Scientist: The target is an HTH arsR-type domain-containing protein from Campylobacterales: MEKTKIQPKDYLRAISALNDETRVLILRFLQEYGESCVCDLELSLGMLQSRLSRHLKILMEAGYLEKERKGVWSHYYIAPQDWFREKALENIKMVDVKIPPQQKACPS

The starting nanobody is: QVQLQESGGGLVQAGGSLRLSCAASGSSIRDYLAGWYRQAPGKQREFVAISFRGVANYAGSVKGRFTISRDNAKNTVYLQMNSLEPEDTAVYYCNVRQDDDEYWGQGTQVTVSA

The two are predicted to dock like this:
């Protein structure tokens, strides 16, 4: 990725998405285990479905995640849209978070 | 379309057990994530248990006491509740979902007396 300057509105959107303990946990989970279906995320993180879906949407719109539908389930994965977000994700690895064990039930 | 009907709630003494059932009609729920949630008066609805394809997860407050299961031939989800405590008193709701499709039951009351 090329190093380019980030616009103020885009910077604030990128940083605001990280200002939440649950979204940090989701990012760290995906960094640890890779692409995960939404069912496995729900099973592993044990959170209310509507809450999880809201957080995933925020992270996608902020440029940290992408989604691909495989069968009846959506899969999410880390996909920073620029250098700034790539570095922000590296910084997230420094946060002391207890990452739960992965639970896998979705068909591949 | 899926319709969910919970049953099995009631009044029980602390330390007792109840088994909740969630019968689904309309379509098979085999490929749905199934869950149980509860809401006590004046509180937000909280997660209890979820299950899909033989994998389950539980809220910390119920782990070891509650067991979610399902019988796909009967299109039914169960919650076995053991060692009940007064803090378990709530309306219990069944939920099934896939991505965009989500269905809720009307709830069944569980009351645990001291």

How does it sit?

Colleague: It has no reliable predicted placement on the target. Every structure and binding verdict here comes from modelling, not measurement. Residues are numbered sequentially along each chain, not by an antibody scheme.

Scientist: After E102V in the binder's CDR3, how well does it bind?

Colleague: Probably better than before. The nanobody now adopts a credible pose, with V102 grazing target Q49. So faint a contact hardly explains the gain, though shedding a charge may help. This design becomes the incumbent.

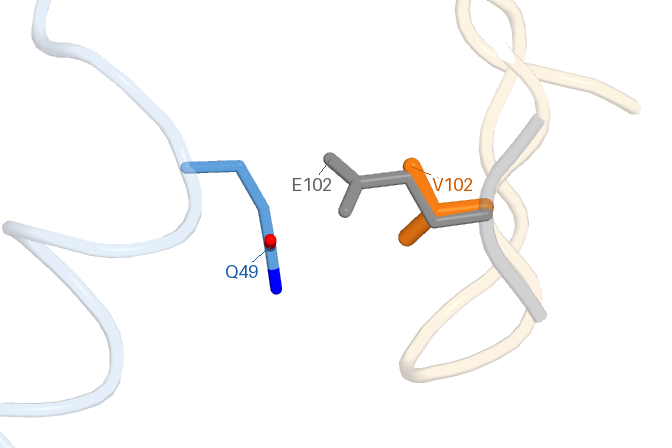
E102V near target Q49, with the old side chain gray, the new one orange and target residues blue. The close-ups each come from a single predicted structure, whose polar contacts are dashed; the text follows the consensus of the predictions, so the two can differ.

Scientist: How would you characterise D99E, also in CDR3?

Colleague: Essentially unchanged predicted binding. D99 forms a salt bridge with target R69 and hydrogen bonds to S74, including its backbone. The longer glutamate keeps those bonds and adds packing on W73, but only rests against R69. Binder R53 and R97 also lose packing on target P107 and E42, respectively. Gains and losses may cancel, and the incumbent stays.

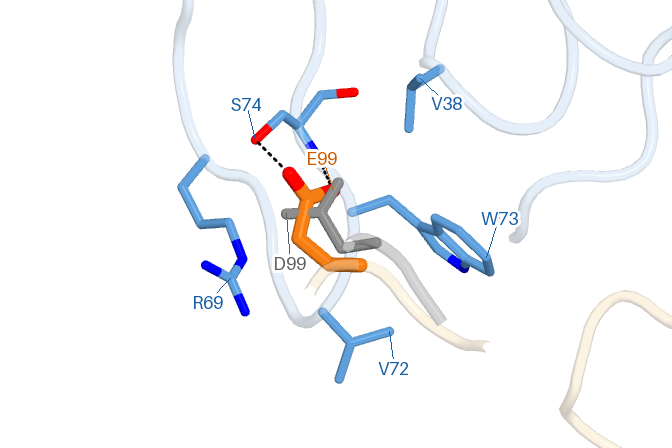
D99E with target R69, W73 and S74.

Scientist: Is R97H, in the same loop, a gain or a loss?

Colleague: Seemingly a large loss. R97 lies against target E42 and Q49, forming a salt bridge with E42. With histidine, which is shorter and mostly neutral, no dependable pose emerges. It may neither reach E42 nor fit the space well.

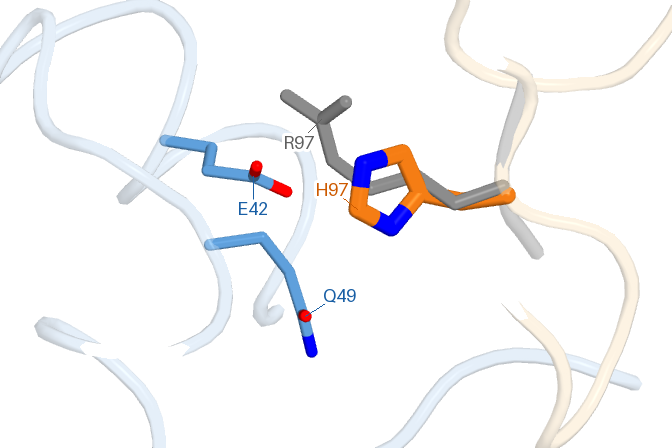
R97H overlaid on the earlier pose, with target E42 and Q49.

Scientist: Does the neighbouring Q98G weaken binding?

Colleague: Yes, it is predicted to. Q98 rests on target V72 and W73, and with glycine the placement becomes uncertain. Removing the side chain presumably sacrifices that packing and may loosen CDR3.

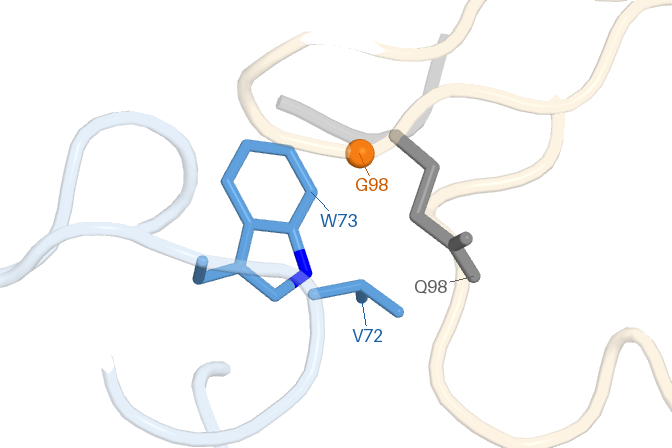
Q98G with target V72 and W73.

Scientist: After I50F in CDR2, how well does it bind?

Colleague: Probably far less well. I50 packs against target E42 and L43, while the phenylalanine design finds no convincing position. A rigid aromatic ring may be too bulky here.

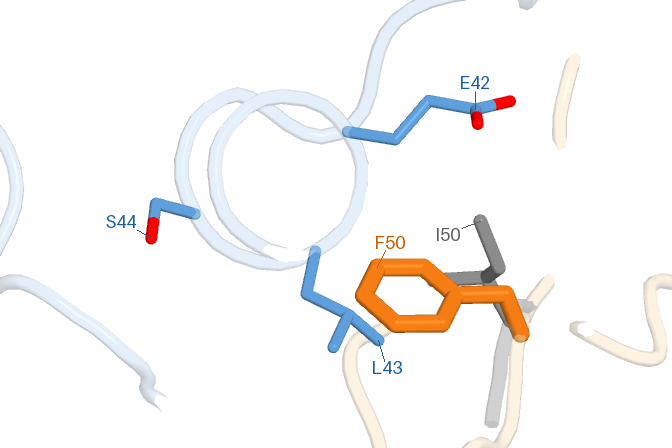
I50F overlaid on the earlier pose, with target E42 and L43.

Scientist: And how would you characterise I50L?

Colleague: Severely impaired binding, by prediction. No trustworthy pose replaces isoleucine's fit against target E42 and L43. Leucine is the same size but branches farther out, so shape may matter in these surroundings.

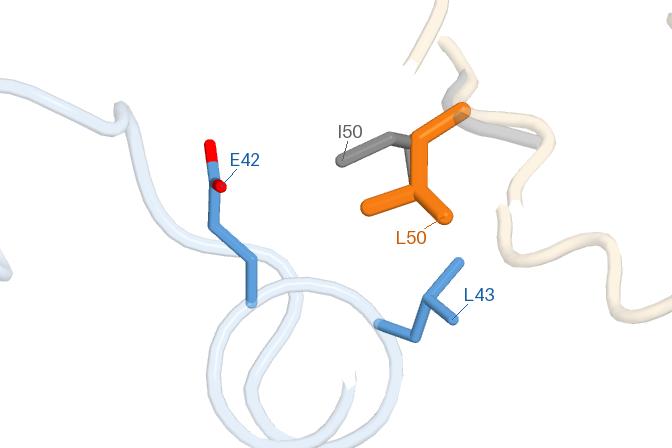
I50L overlaid on the earlier pose, with target E42 and L43.

Scientist: Is F52I, farther along CDR2, a gain or a loss?

Colleague: Seemingly a heavy loss. F52 spans a largely hydrophobic patch of target C39, L43, W73 and A105. With isoleucine the model cannot place the binder reliably, perhaps because this shorter, branched side chain cannot cover the patch.

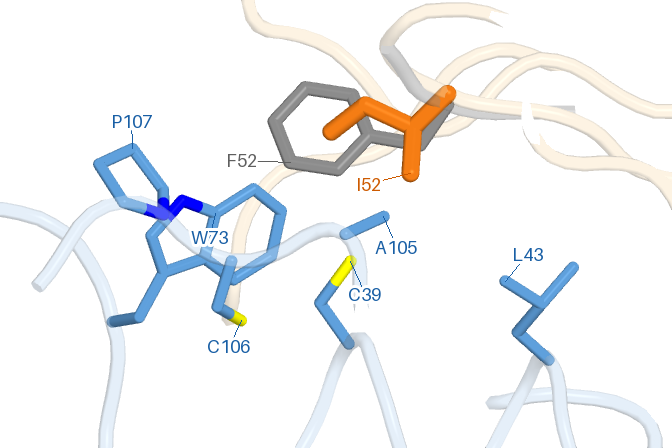
F52I with target C39, L43, W73 and A105.

Scientist: Does L33N in CDR1 weaken binding?

Colleague: Yes, sharply, in the model. L33 sits against target C39 and E42, and asparagine leaves the pose unresolved. Burying a polar amide where leucine packs is probably costly.

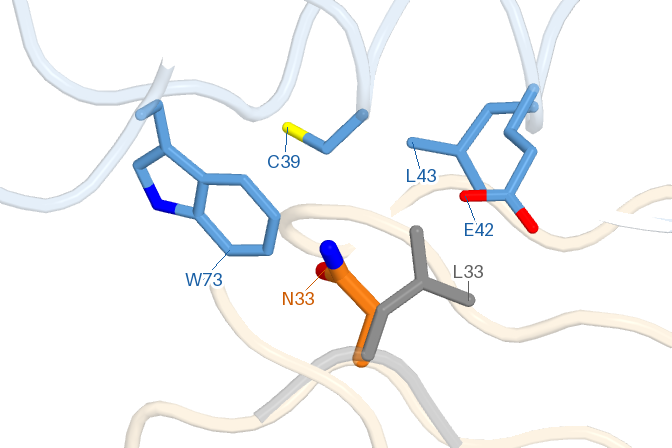
L33N overlaid on the earlier pose, with target C39 and E42.

Scientist: Back in CDR3, how well does it bind after Q98W?

Colleague: Probably less well. Glutamine's contacts with target V72 and W73 give way to an uncertain placement. Since glycine also falls short, this spot may prefer a flexible side chain of moderate size.

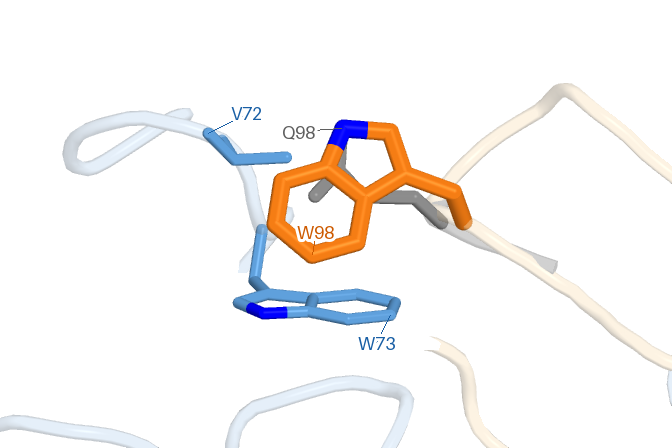
Q98W with target V72 and W73.

Scientist: How would you characterise I50F, R53H and N57S together in CDR2?

Colleague: Greatly impaired predicted binding, with no credible pose. In the incumbent, I50 packs on target E42 and L43. R53 lies along target A105 and P107 and hydrogen bonds to the A105 backbone, while N57 bonds to the backbone of target L43. I50F is damaging alone, so the other mutations cannot be judged.

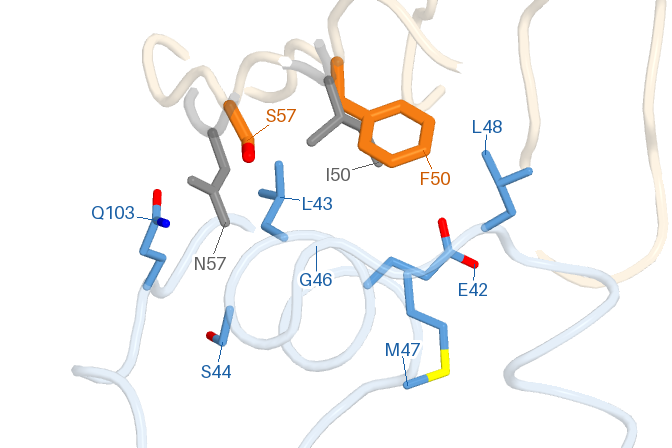
I50F and N57S with target E42, L43 and nearby residues.

Scientist: Is combining I50L, R97A and D99E a gain or a loss?

Colleague: Seemingly a large gain. L50 packs on target L43 but, unlike isoleucine, not on E42. A97 gives up arginine's salt bridge with E42 and just brushes target Q49 and W73. E99 trades the salt bridge with target R69 for packing, keeps the bonds to S74, and adds a hydrogen bond from its own backbone to Q49.

Scientist: How does that square with the single mutations?

Colleague: Alone, I50L is predicted to hurt and D99E to change little, so context matters. A small residue at 97 might let both loops settle differently, but R97A is never isolated. Evidently neither salt bridge is indispensable in the model. All three mutations enter the incumbent.

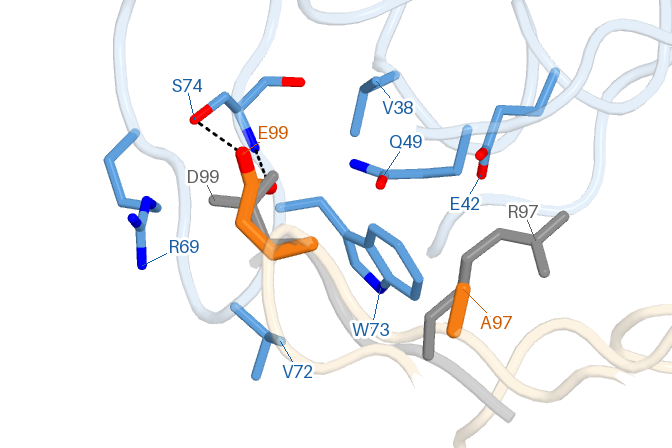
D99E and R97A with target E42, Q49, R69, W73 and S74.

Scientist: Do R53L and N57D in CDR2, plus V102L in CDR3, weaken binding?

Colleague: Yes, the prediction drops steeply and the pose is unreliable. Leucine's side chain cannot hydrogen bond to target A105 as arginine's can. Aspartate replaces the amide near the target L43 backbone with a charge, and L102 adds bulk where valine now packs on target Q49. Any of these could be responsible.

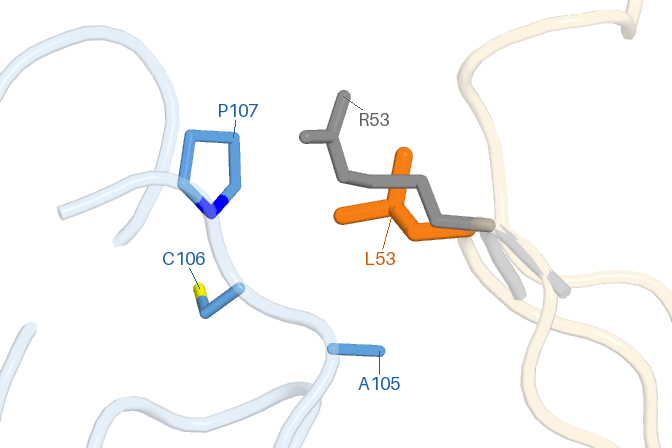
R53L overlaid on the earlier pose, with target A105, C106 and P107.

Scientist: After S51R and F52V in CDR2 and D100E in CDR3, how well does it bind?

Colleague: Probably much less well, with no settled placement. S51 only skims target L43, and D100 skims target Q49 and S53, whereas F52 packs on target C39, W73 and A105. Shrinking F52 is a plausible cause, echoing F52I, but the mutations are not separated.

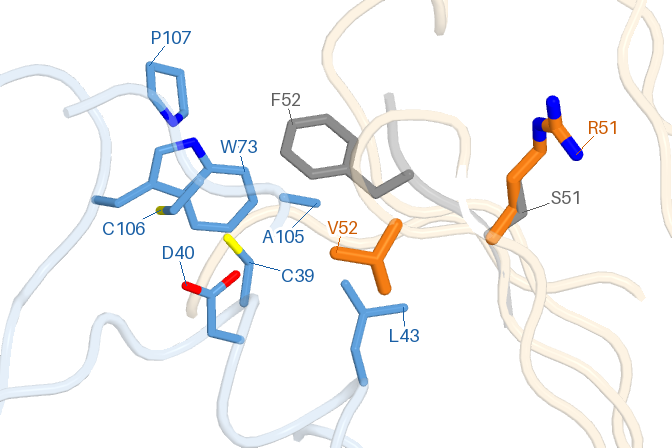
F52V and S51R overlaid on the earlier pose, with target C39, L43, W73 and A105.

Scientist: How would you characterise S51A, E99R and D100E?

Colleague: Strongly impaired binding is expected, and the pose is in doubt. S51 and D100 make only marginal contacts, but E99 bonds to target S74 beside R69. Arginine would bring like charges together and remove a hydrogen-bond acceptor. That makes E99R my suspect, though unproven.

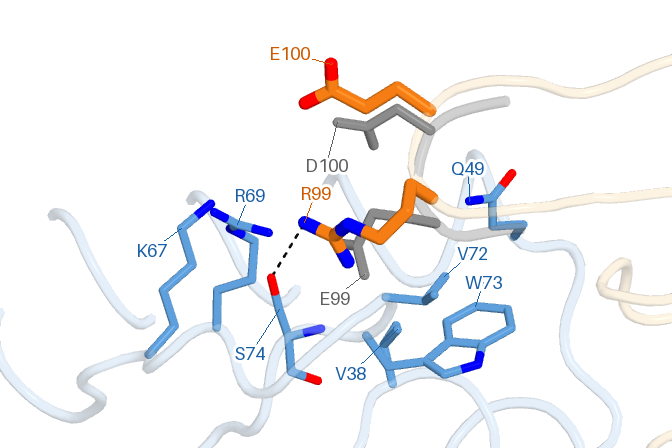
E99R and D100E with target Q49, R69 and S74.

Scientist: Are L33K in CDR1, with F52Y and R53G in CDR2, a gain or a loss?

Colleague: Seemingly a major loss, without a dependable pose. Lysine puts a charge where L33 now packs on target E42 and L43. Tyrosine adds a hydroxyl at the hydrophobic patch, and glycine removes the side chain lying along target A105 and P107. The blame cannot be divided.

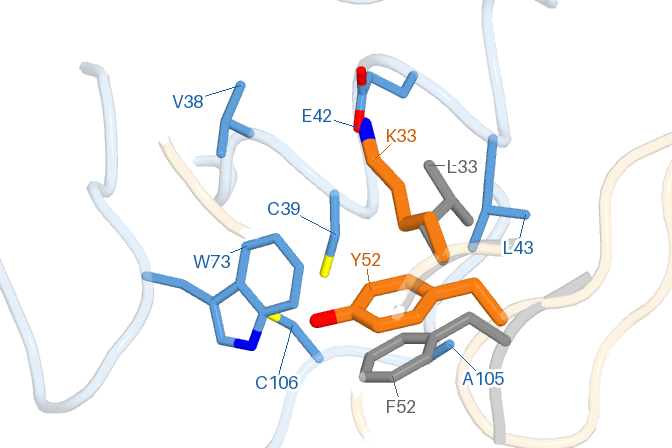
F52Y and L33K overlaid on the earlier pose, with target C39, E42, L43 and W73.

Scientist: Does L50S in CDR2 weaken binding?

Colleague: Yes, greatly, according to the prediction. L50 packs against target L43, and the serine design has no convincing placement. A small polar residue probably leaves that hydrophobic contact unfilled.

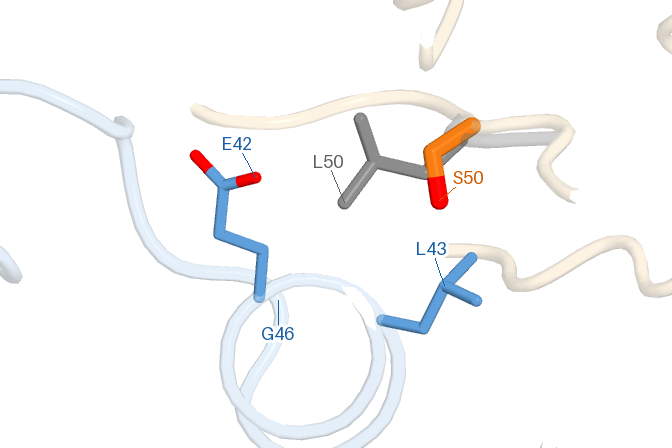
L50S overlaid on the earlier pose, with target E42, L43 and G46.

Scientist: After S51H, F52M and A56S in CDR2, how well does it bind?

Colleague: Probably better than before. M52 keeps phenylalanine's contacts with target C39, W73 and A105, perhaps because methionine is long and flexible enough to follow that surface. H51 grazes target L43 as serine does, and S56 adds a light touch on L43 to alanine's on Q103. Binder L33 shifts from target L43 to C39, and E99 gains packing on W73. No single mutation can take the credit, and all three are kept.

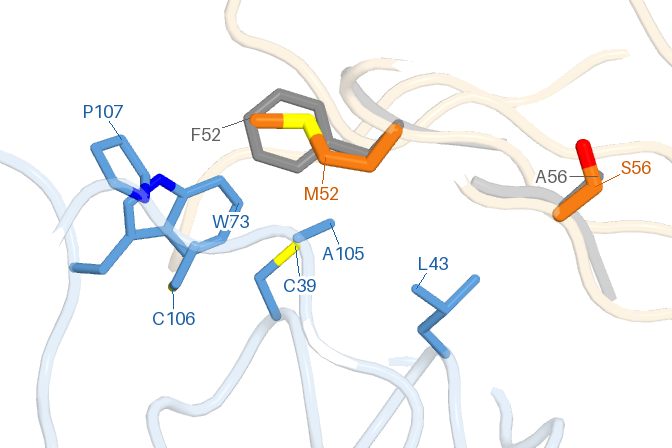
F52M and A56S with target C39, L43, W73 and A105.

Scientist: Which design is best overall?

Colleague: That one, carrying I50L, S51H, F52M, A56S, R97A, D99E and E102V. It is predicted to bind far better than the start, with moderate confidence in the interface. Its sequence is: QVQLQESGGGLVQAGGSLRLSCAASGSSIRDYLAGWYRQAPGKQREFVALHMRGVSNYAGSVKGRFTISRDNAKNTVYLQMNSLEPEDTAVYYCNVAQEDDVYWGQGTQVTVSA

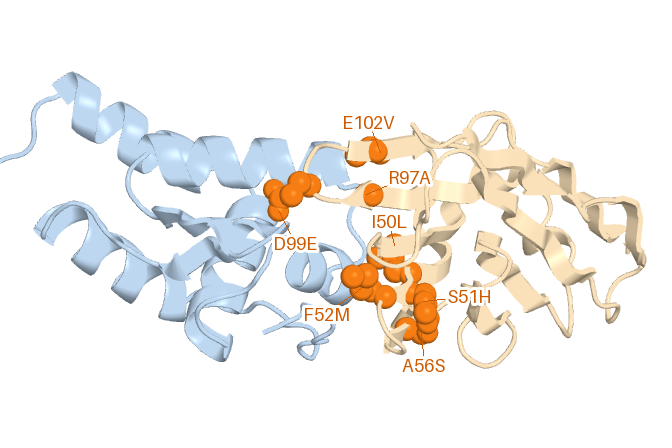
The final complex, with the target pale blue, the binder pale orange and side chains that differ from the start as orange spheres.

Scientist: So what does this target want from a binder?

Colleague: The predictions favor well-fitted hydrophobic cover over target C39, L43, W73 and A105. That means leucine at binder 33, an aliphatic residue at 50, and methionine or phenylalanine at 52, supported by V55. Binder R53 and N57 supply hydrogen bonds to the target backbone at A105 and L43. Framework Y37 and W104 meet target L48, and framework F47 meets target G46.

In CDR3, they favor glutamine at 98 against target V72 and W73, an acidic residue at 99 bonding to target S74, and valine over glutamate at 102 beside target Q49. Leucine at 50 is favored only in combination with A97 and E99.

They discourage asparagine at 33, serine or phenylalanine at 50, short branched residues at 52, histidine at 97, and glycine or tryptophan at 98. Fitting neighbouring side chains together appears to matter more than preserving salt bridges.